Design review of an antibody Fv against the putative regulatory protein JST12_15005

The target is JST12_15005 from Armatimonadota, possibly a single domain of it: MSPILNVGFNNYVVTDKVVALVSSESAPMRRMVQILRKEGKVIDATQGRRTRSVLFTSGDGIVLSAISQETLAKRLTGGDNTVGESEEDEE

The starting Fv: VH: QVQLQQSGAELMKPGASVKISCKATGYTFTVLFIEWVKQRPGHGLEWIGEIFIGSAITHYNEKFKGKATFTADKSSNTAYMQLSSLTSEDSAVYYCARNRFLSPFAMGYWGQGTSVTVSS VL: DIKMTQSPSSMYASLGERVTITCKASQDLVDFLNWFQQKPGKSPKTLIYRASSLADGVPSRFSGSGSGQDYSLTISSLEYEDMGIYYCLQSYDYPRTFGSGTKLEIK

The two are predicted to dock like this:
Amino acid sequence: MSPILNVGFNNYVVTDKVVALVSSESAPMRRMVQILRKEGKVIDATQGRRTRSVLFTSGDGIVLSAISQETLAKRLTGGDNTVGESEEDEE
Amino acid sequence: QVQLQQSGAELMKPGASVKISCKATGYTFTVLFIEWVKQRPGHGLEWIGEIFIGSAITHYNEKFKGKATFTADKSSNTAYMQLSSLTSEDSAVYYCARNRFLSPFAMGYWGQGTSVTVSS
Amino acid sequence: DIKMTQSPSSMYASLGERVTITCKASQDLVDFLNWFQQKPGKSPKTLIYRASSLADGVPSRFSGSGSGQDYSLTISSLEYEDMGIYYCLQSYDYPRTFGSGTKLEIK
């Protein structure tokens, strides 16, 4: 398992610090993101693209990614982490 | 191990207020919502609302605004729900629940429940 | 509010039978649908997350399926310990809403 996870646009998260990985599409999730953004607890790795997943970290914050939770989960479970760019929602 | 421990059963008189606690242990996430759920016989499960422990920001089901008030103590990872102006309609088992790894808001962990009985 | 129509409200089934319980939502949930089991006198136990993901410690005879507005919980081969009340929950929009429950009993 790679010690770092590519979350898109050459942004990386330390794999051991990822606690949860979820879709961002629900109203409760969007509200949580808004709350945490106002508190300065959001690392935005989307480059302005549509957020597809939210990574919860063992620290105080979350990471937003334009890569789907399915793709990131594959990378975490021993999948191909060699791609340096977001790919799933870049169509 | 994630556990939610709720305060004990309450026997209350009409018009009183009661405060139920829900202490989370085994906590590994910095983002913690506590969900509150009501269960009456024959009425199934009803979502009362939620509180984000970190900032004490709340969201209530409109049906329960004015009835339920949420507070939290983030230093002890404890959420509280106060029920005011109790009536027999408030007699129920009240659960707290929290999110689970990989599925926040899914109520992956449930407290043991707190029975509130309002005598008439 | 998103309305959750759960069916049947109760059912009898035989040991080893395949059992299916359904929830229909009044709008697309984008798979933000969970299933719970509640045995008498116990707290609800989470069976399925995100429409189809099996929770830790839940037997593999349980599965979730569906998308959009239509979701199902299936028990492939019913066992005595599966008796109880089953609920679905949508977590797509506020307020969160449960189905009315399905009571499952063995003949």
């Amino acid at each position: 398992m790679s010690p770092i996870l590519n979350v898109g646009f050459n942004n990386y998260v330390v794999t051991d610090k990822v606690v949860a990985l979820v879709s961002s599409e629900s109203a409760p999730m969007r509200r949580m993101v808004q709350i945490l953004r106002k508190e300065g607890k959001v690392i935005d790795a989307t480059q302005g693209r549509r957020t597809r997943s939210v990574l919860f970290t063992s620290g105080d914050g979350i990471v937003l990614s334009a890569i789907s939770q399915e793709t990131l989960a594959k990378r975490l479970t021993g999948g191909d982490n060699t791609v340096g760019e977001s790919e799933e929602d870049e169509e | 191990q994630v556990q939610l421990q709720q305060s004990g059963a309450e026997l209350m008189k009409p018009g009183a207020s009661v405060k139920i606690s829900c202490k989370a242990t085994g906590y590994t996430f910095t983002v913690l919502f506590i969900e509150w759920v009501k269960q009456r016989p024959g009425h199934g499960l009803e979502w009362i609302g939620e509180i984000f422990i970190g900032s004490a920001i709340t969201h209530y089901n409109e049906k329960f605004k004015g009835k339920a008030t949420f507070t939290a103590d983030k230093s002890s990872n404890t959420a509280y729900m106060q029920l005011s102006s109790l009536t027999s309609e408030d007699s129920a088992v009240y659960y707290c629940a929290r999110n689970r790894f990989l599925s926040p808001f899914a109520m992956g962990y449930w407290g043991q429940g707190t029975s509130v009985t309002v005598s008439s | 509010d998103i309305k959750m129509t759960q069916s049947p409200s109760s059912m009898y089934a035989s040991l080893g039978e395949r059992v299916t319980i359904t929830c229909k939502a009044s709008q697309d949930l984008v798979d933000f649908l969970n299933w719970f089991q509640q045995k008498p006198g116990k707290s609800p136990k989470t069976l399925i997350y995100r429409a189809s993901s099996l929770a830790d410690g839940v037997p593999s005879r349980f599965s979730g399926s569906g998308s959009g507005q239509d979701y199902s919980l299936t028990i492939s081969s019913l066992e005595y310990e599966d008796m109880g009340i089953y609920y679905c929950l949508q977590s797509y929009d506020y307020p969160r809403t449960f189905g009315s429950g399905t009571k499952l009993e063995i003949k």

Numbering runs sequentially along each chain, without an antibody scheme. Binder residues are marked heavy or light, and unmarked residues belong to the target. All structures and binding effects here are computed predictions, and none is an experimental finding.

The site centres on a helical stretch presenting P28, M29, M32, I35 and L36, together with the strand residues V19, A20, V22 and F56. The charged residues E25, R31, K38, E39, K41 and D60 accompany this hydrophobic surface. At the start, CDR-H3 touches both helix and strands, CDR-H1 meets M32, F56 and D60, and CDR-H2 lies along the helix from R31 to E39. The light chain covers S23, E25 to P28, and R31. Each variant is made from, and compared with, the best design so far, called the reference.

1. After heavy P104Y, the binder is predicted to show about the same affinity as the reference. The CDR-H3 proline rests against V22, M29 and F56, whereas tyrosine only grazes M29, and heavy V31 loses F56 as well. The contacts do not explain why these losses cost so little. Proline stays.

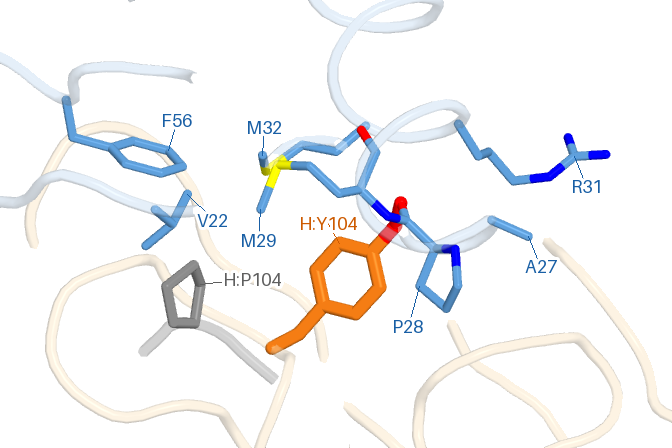
Heavy P104Y, with the old side chain gray, the new one orange, and target residues, including V22, M29 and F56, blue. In every panel, a dashed line is a polar contact in that particular model; the text counts only contacts that most of the models share.

2. Judged against the reference, light F32W confers improved predicted binding. In CDR-L1, phenylalanine lies against S23, E25 and S26. Tryptophan keeps these, reaches V22 and M29, and hydrogen bonds to the backbone of E25. The indole probably suits this spot because it offers both a broader hydrophobic face and an NH donor. This variant becomes the reference.

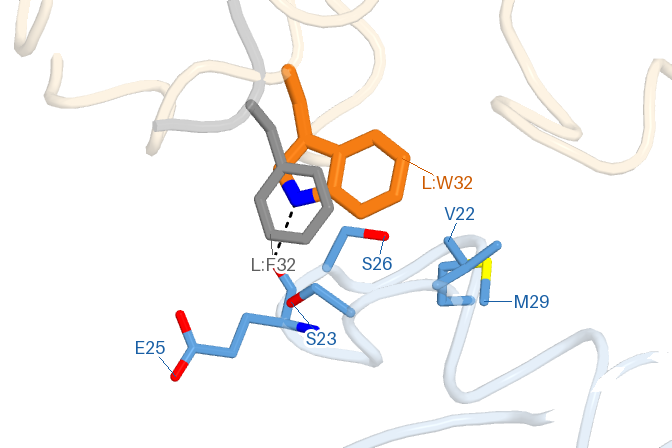
Light F32W with target V22, S23, E25, S26 and M29.

3. For heavy F101Y, the prediction is essentially unchanged binding. Either ring at this CDR-H3 position sits against V19, and the added hydroxyl gains no hydrogen bond to the target, which may be why it makes little difference. The edit is not kept.

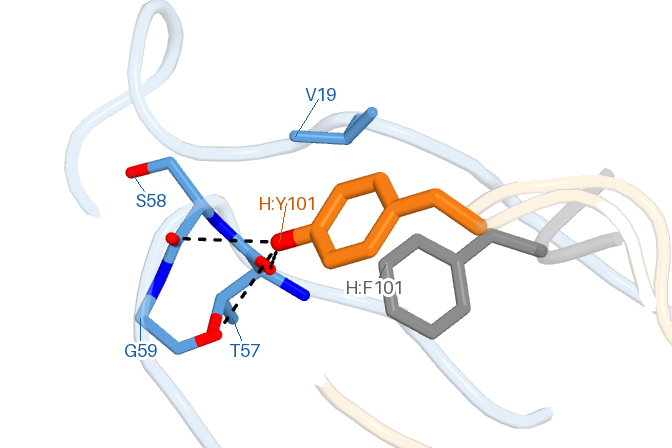
Heavy F101Y near target V19 and T57 to G59, with the old binder laid onto the new pose.

4. Predicted binding by the heavy F105Y variant trails far behind that of the reference. The CDR-H3 phenylalanine nestles among P28, M29 and M32, while the tyrosine variant cannot be placed reliably on the target. There are no new contacts to interpret, but burying a hydroxyl among these nonpolar side chains would plausibly be costly. Phenylalanine stays.

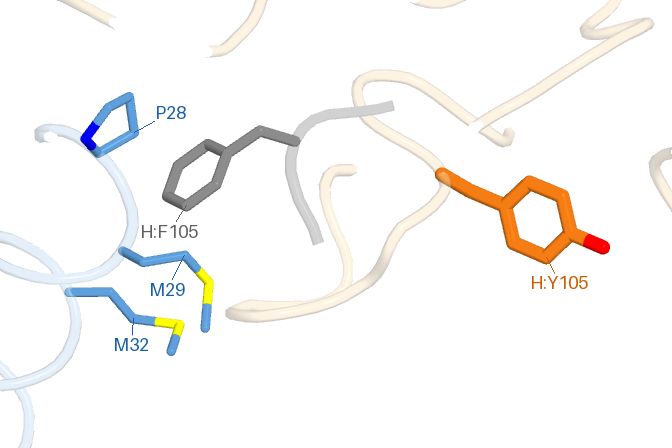
Heavy F105Y near target P28, M29 and M32, with the variant laid onto the earlier design's pose.

5. If the binder takes light W32F/Y92F/Y94L, its complex is expected to form far less readily. In the reference, light W32 bonds to the E25 backbone, light Y92 lies on E25 and S26 and pairs backbones with A27, and light Y94 covers A27, P28 and R31. No dependable pose emerges for the variant. Trimming all three side chains may weaken the light chain's whole grip, though no single edit can be blamed. None is kept.

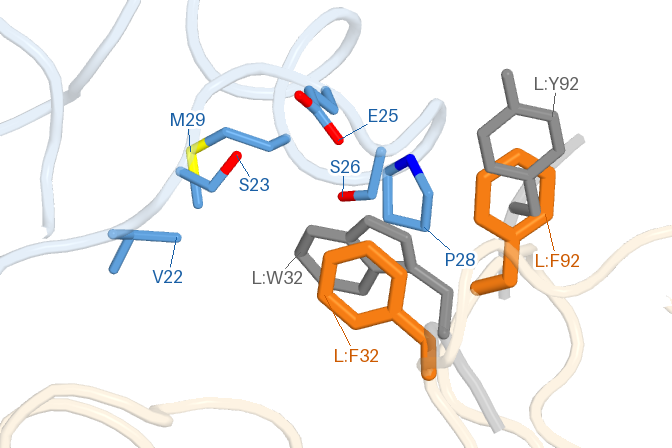
Light W32F/Y92F with target V22, S23, E25, S26, P28 and M29.

6. With heavy L32Q/F52W and light Y92L introduced, predicted affinity falls, and the Fv adopts a different pose. Heavy L32 touches L36, but glutamine finds no lasting partner. Heavy position 52 moves from M32 and I35 to V19 and F56. Light L92 rests on A27, without the tyrosine's contacts with E25 and S26 or the backbone bond. The rearrangement obscures each edit's share, and the reference stands.

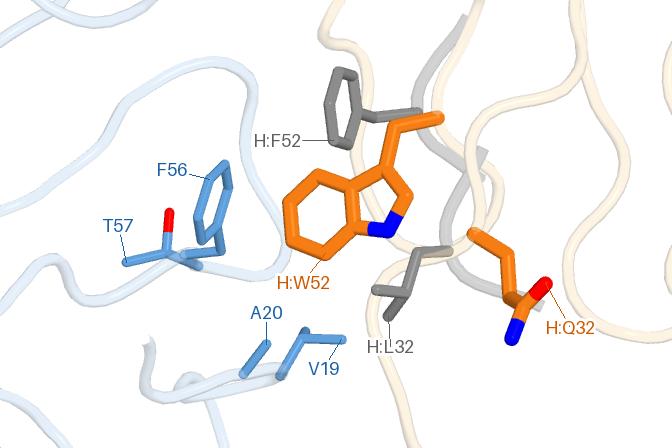
Heavy L32Q/F52W near target V19, A20, F56 and T57, with the old binder laid onto the new pose.

7. After heavy I57E, the binder shows a predicted gain in affinity. The CDR-H2 isoleucine offers only packing against I35. Glutamate retains that contact and forms salt bridges with R31 and K38, which flank I35 on the same face of the helix. This charge pairing appears to outweigh the loss of contact between heavy H59 and R31. The edit is carried forward.

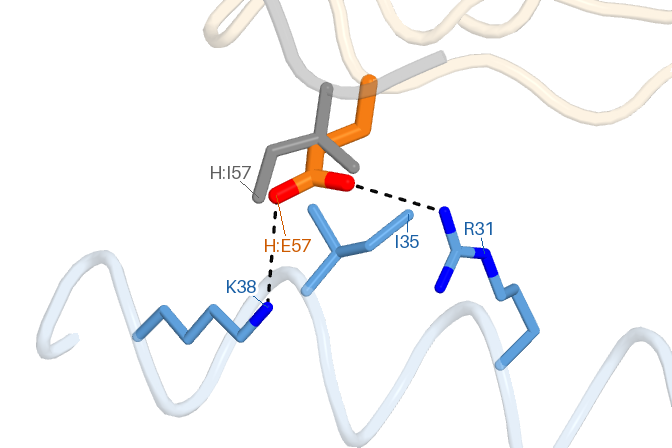
Heavy I57E with target R31, I35 and K38.

8. Judged against the reference, light Y94P confers greatly diminished predicted binding. The CDR-L3 tyrosine spans A27, P28 and R31, and the proline variant has no trustworthy placement. Proline removes the long side chain and also restricts the backbone, so the cause could be lost reach, a distorted loop or both. Tyrosine stays.

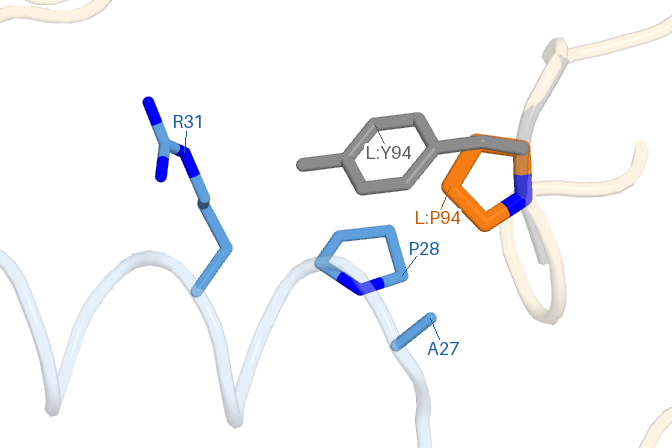
Light Y94P near target A27, P28 and R31, with the variant laid onto the earlier design's pose.

9. For light Y92A, the prediction is weakened binding. The hydrogen bond to A27 survives, since it joins backbone to backbone, but alanine no longer lies against E25 and S26. This suggests that the ring's coverage of the target loop adds something beyond the backbone pairing. The edit is dropped.

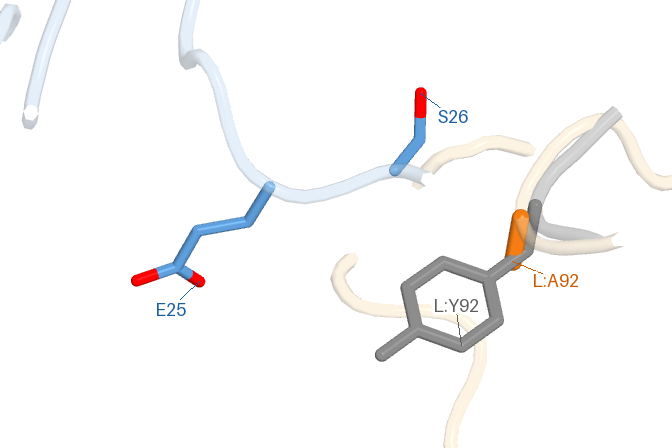
Light Y92A with target E25 and S26.

10. Modelled binding by the heavy S55F variant trails that of the reference. The CDR-H2 serine only brushes I35 and E39. Phenylalanine settles against K38 and E39, while nearby heavy F52 loses L36. Covering charged side chains with a nonpolar ring, at the expense of a hydrophobic contact, is probably a poor exchange. Serine stays.

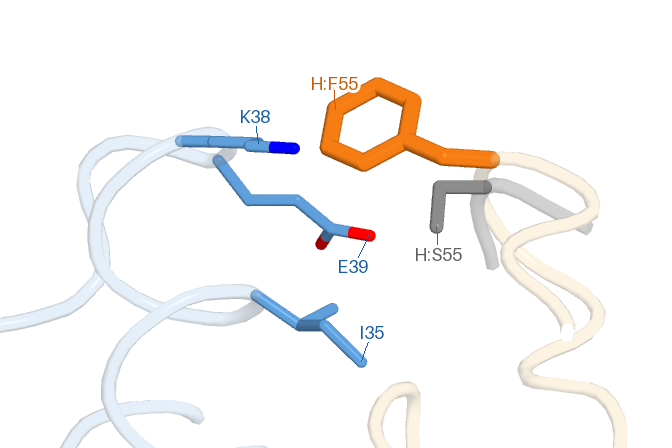
Heavy S55F with target I35, K38 and E39.

11. If the binder takes heavy F105R, its complex is expected to form less readily. Phenylalanine here contacts P28 and M29, whereas arginine holds on to nothing consistently. Light R96 picks up P28, but light V30 loses E25 and light W32 loses its bond to the E25 backbone. Together with the tyrosine result, this points to a preference for a wholly nonpolar side chain at heavy position 105. The reference stands.

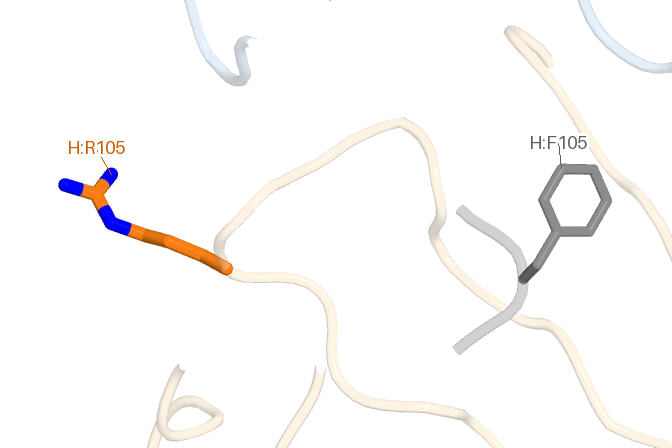
Heavy F105R, with the old binder laid onto the new pose and no target residue close enough to be drawn.

12. With heavy F52Y introduced, predicted affinity rises. The CDR-H2 ring keeps its place against I35, L36 and E39, and tyrosine adds hydrogen bonds to E39 and K41. Heavy F29 also gains contact with F56. The hydroxyl likely helps because it has polar partners at the end of the helix, in contrast to the nonpolar surroundings of heavy position 105. This variant becomes the reference.

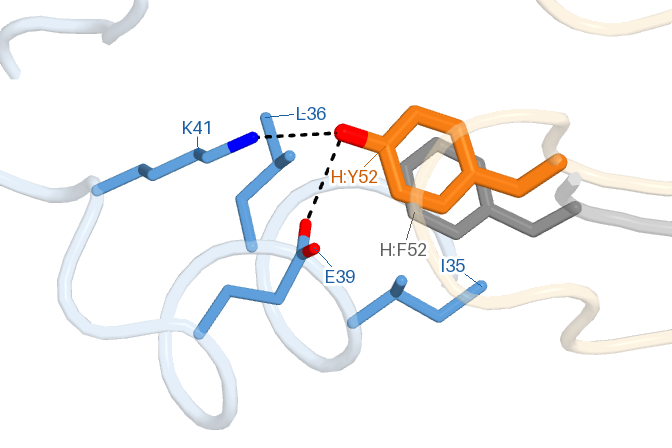
Heavy F52Y with target I35, L36, E39 and K41.

13. After light V30L, predicted affinity is on a par with the reference. The CDR-L1 valine sits against E25, but leucine only skims it, and light Y92 loses its own contact with E25. A longer hydrocarbon seems to have little to offer this acidic residue. The edit is not kept.

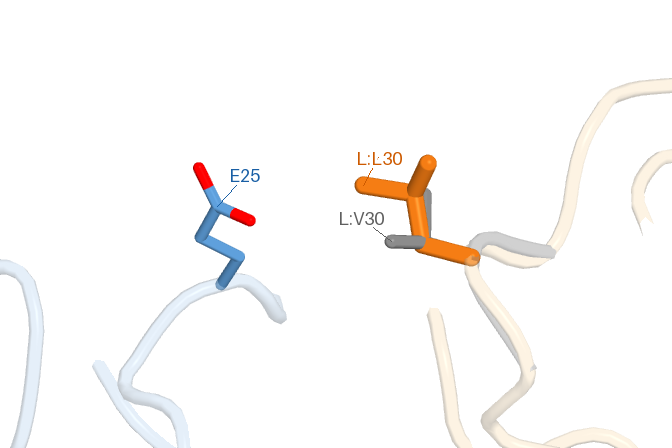
Light V30L with target E25.

14. Judged against the reference, light D93G confers sharply diminished predicted binding. The aspartate makes only glancing contact with A27 and P28, yet the glycine variant yields no reliable pose. Direct contacts do not account for so large an effect. One possibility is that glycine loosens CDR-L3 between light Y92 and light Y94, both of which engage the target. Aspartate stays.

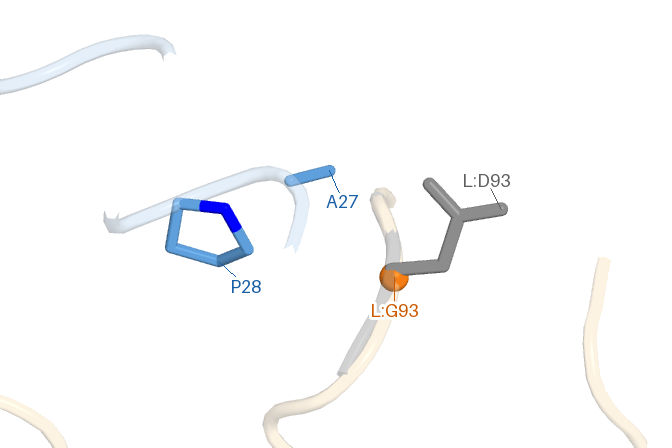
Light D93G near target A27 and P28, with the variant laid onto the earlier design's pose.

15. For heavy F29I, the prediction is binding much like that of the reference. The CDR-H1 phenylalanine touches F56, while isoleucine has no persistent target contact, and the hydrogen bond from heavy Y52 to K41 also disappears. Neither interaction therefore looks essential in this setting. The reference is retained.

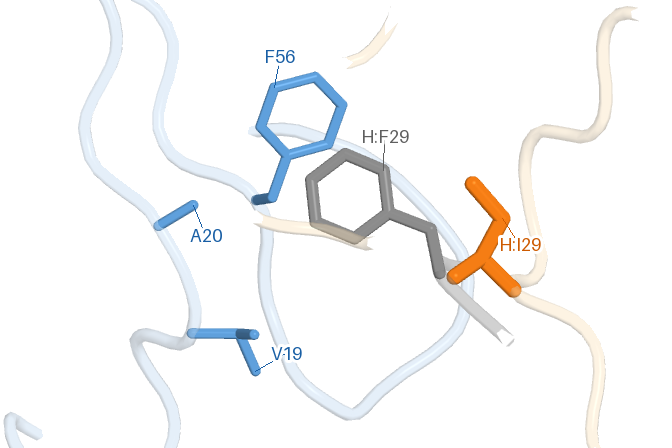
Heavy F29I with target V19, A20 and F56.

16. Predicted binding by the variant with heavy F101K/L102V and light V30K surpasses that of the reference. Heavy K101 keeps the phenylalanine's contact with V19, adds F56, and hydrogen bonds to the backbones of T57 and G59. Heavy V102 only grazes V19 and A20, where leucine rests on A20. Light K30 keeps the contact with E25 and adds a salt bridge to it. Elsewhere, heavy V31 gains D60, heavy F29 leaves F56, and heavy K74 is no longer close to the like-charged K41. Both lysines plausibly help by packing with their stems while their tips meet oxygen atoms, but no variant isolates any of these edits. All three are carried forward.

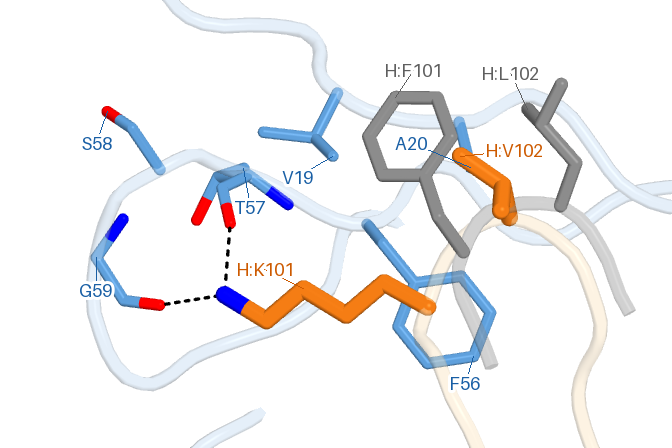
Heavy F101K/L102V with target V19, A20 and F56 to G59.

17. If the binder takes light Y94E, its complex is expected to form about as readily as before. Glutamate gives up A27, keeps P28 and replaces packing on R31 with a salt bridge, while light R96 gains P28. However, R31 loses both its salt bridge with heavy E57 and its hydrogen bond with the backbone of heavy T58. The arginine seems simply to change partners for no net benefit. Tyrosine stays.

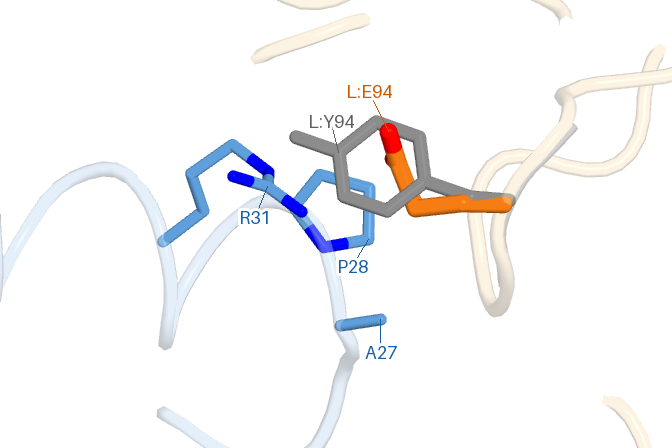
Light Y94E with target A27, P28 and R31.

18. With heavy V31I introduced, predicted affinity holds roughly steady. The CDR-H1 valine already contacts L36, F56 and D60, and isoleucine keeps these while extending to G61. There appears to be room for the extra carbon but little reward for it. The edit is not kept.

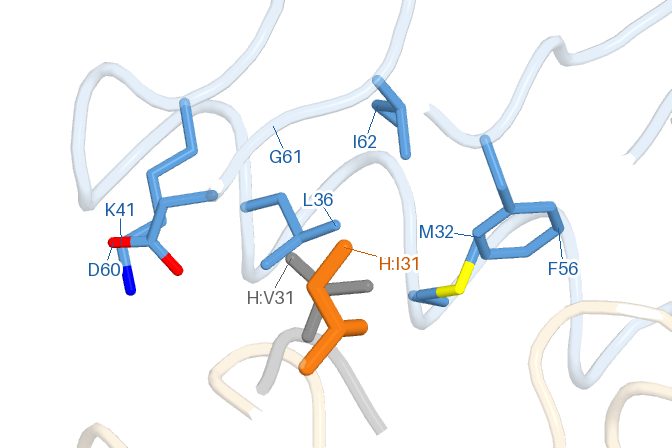
Heavy V31I with target residues including L36, F56, D60 and G61.

The best design is variant 16, which combines heavy F52Y/I57E/F101K/L102V with light V30K/F32W. Its predicted binding is far better than that of the starting Fv, and its interface is modelled with confidence.

The final Fv: VH: QVQLQQSGAELMKPGASVKISCKATGYTFTVLFIEWVKQRPGHGLEWIGEIYIGSAETHYNEKFKGKATFTADKSSNTAYMQLSSLTSEDSAVYYCARNRKVSPFAMGYWGQGTSVTVSS VL: DIKMTQSPSSMYASLGERVTITCKASQDLKDWLNWFQQKPGKSPKTLIYRASSLADGVPSRFSGSGSGQDYSLTISSLEYEDMGIYYCLQSYDYPRTFGSGTKLEIK

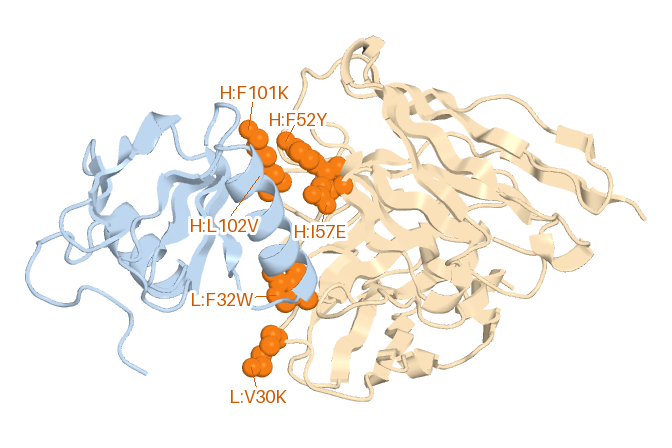
The whole final complex, with the target pale blue, the binder pale orange, and side chains that differ from the start as orange spheres.

The predictions favor a nonpolar centre surrounded by side chains that both pack and make polar bonds. At the centre, heavy F105 meets P28, M29 and M32, and it fares better as phenylalanine than as tyrosine or arginine. Around the E25 and S26 loop, they favor large aromatics: tryptophan at light 32, with its bond to the target backbone, and tyrosine at light 92. Along the helix, they favor glutamate at heavy 57, between R31 and K38, and tyrosine at heavy 52, beside E39 and K41. Lysines at heavy 101 and light 30 suit the T57 and G59 backbones and E25 respectively, although their support comes only from a joint change that includes heavy L102V.

The predictions argue against a hydroxyl or positive charge at heavy 105, a bulky nonpolar ring at heavy 55, and trimming the light chain's aromatic contacts together. They also disfavor glycine at light 93 and proline at light 94. Since glutamate is tolerated at light 94, loop shape or contact with R31 may matter more there than the ring itself. Modest hydrophobic swaps at heavy 29, heavy 31 and light 30 bring no predicted gain, nor does a new salt bridge that takes R31 from its existing partners.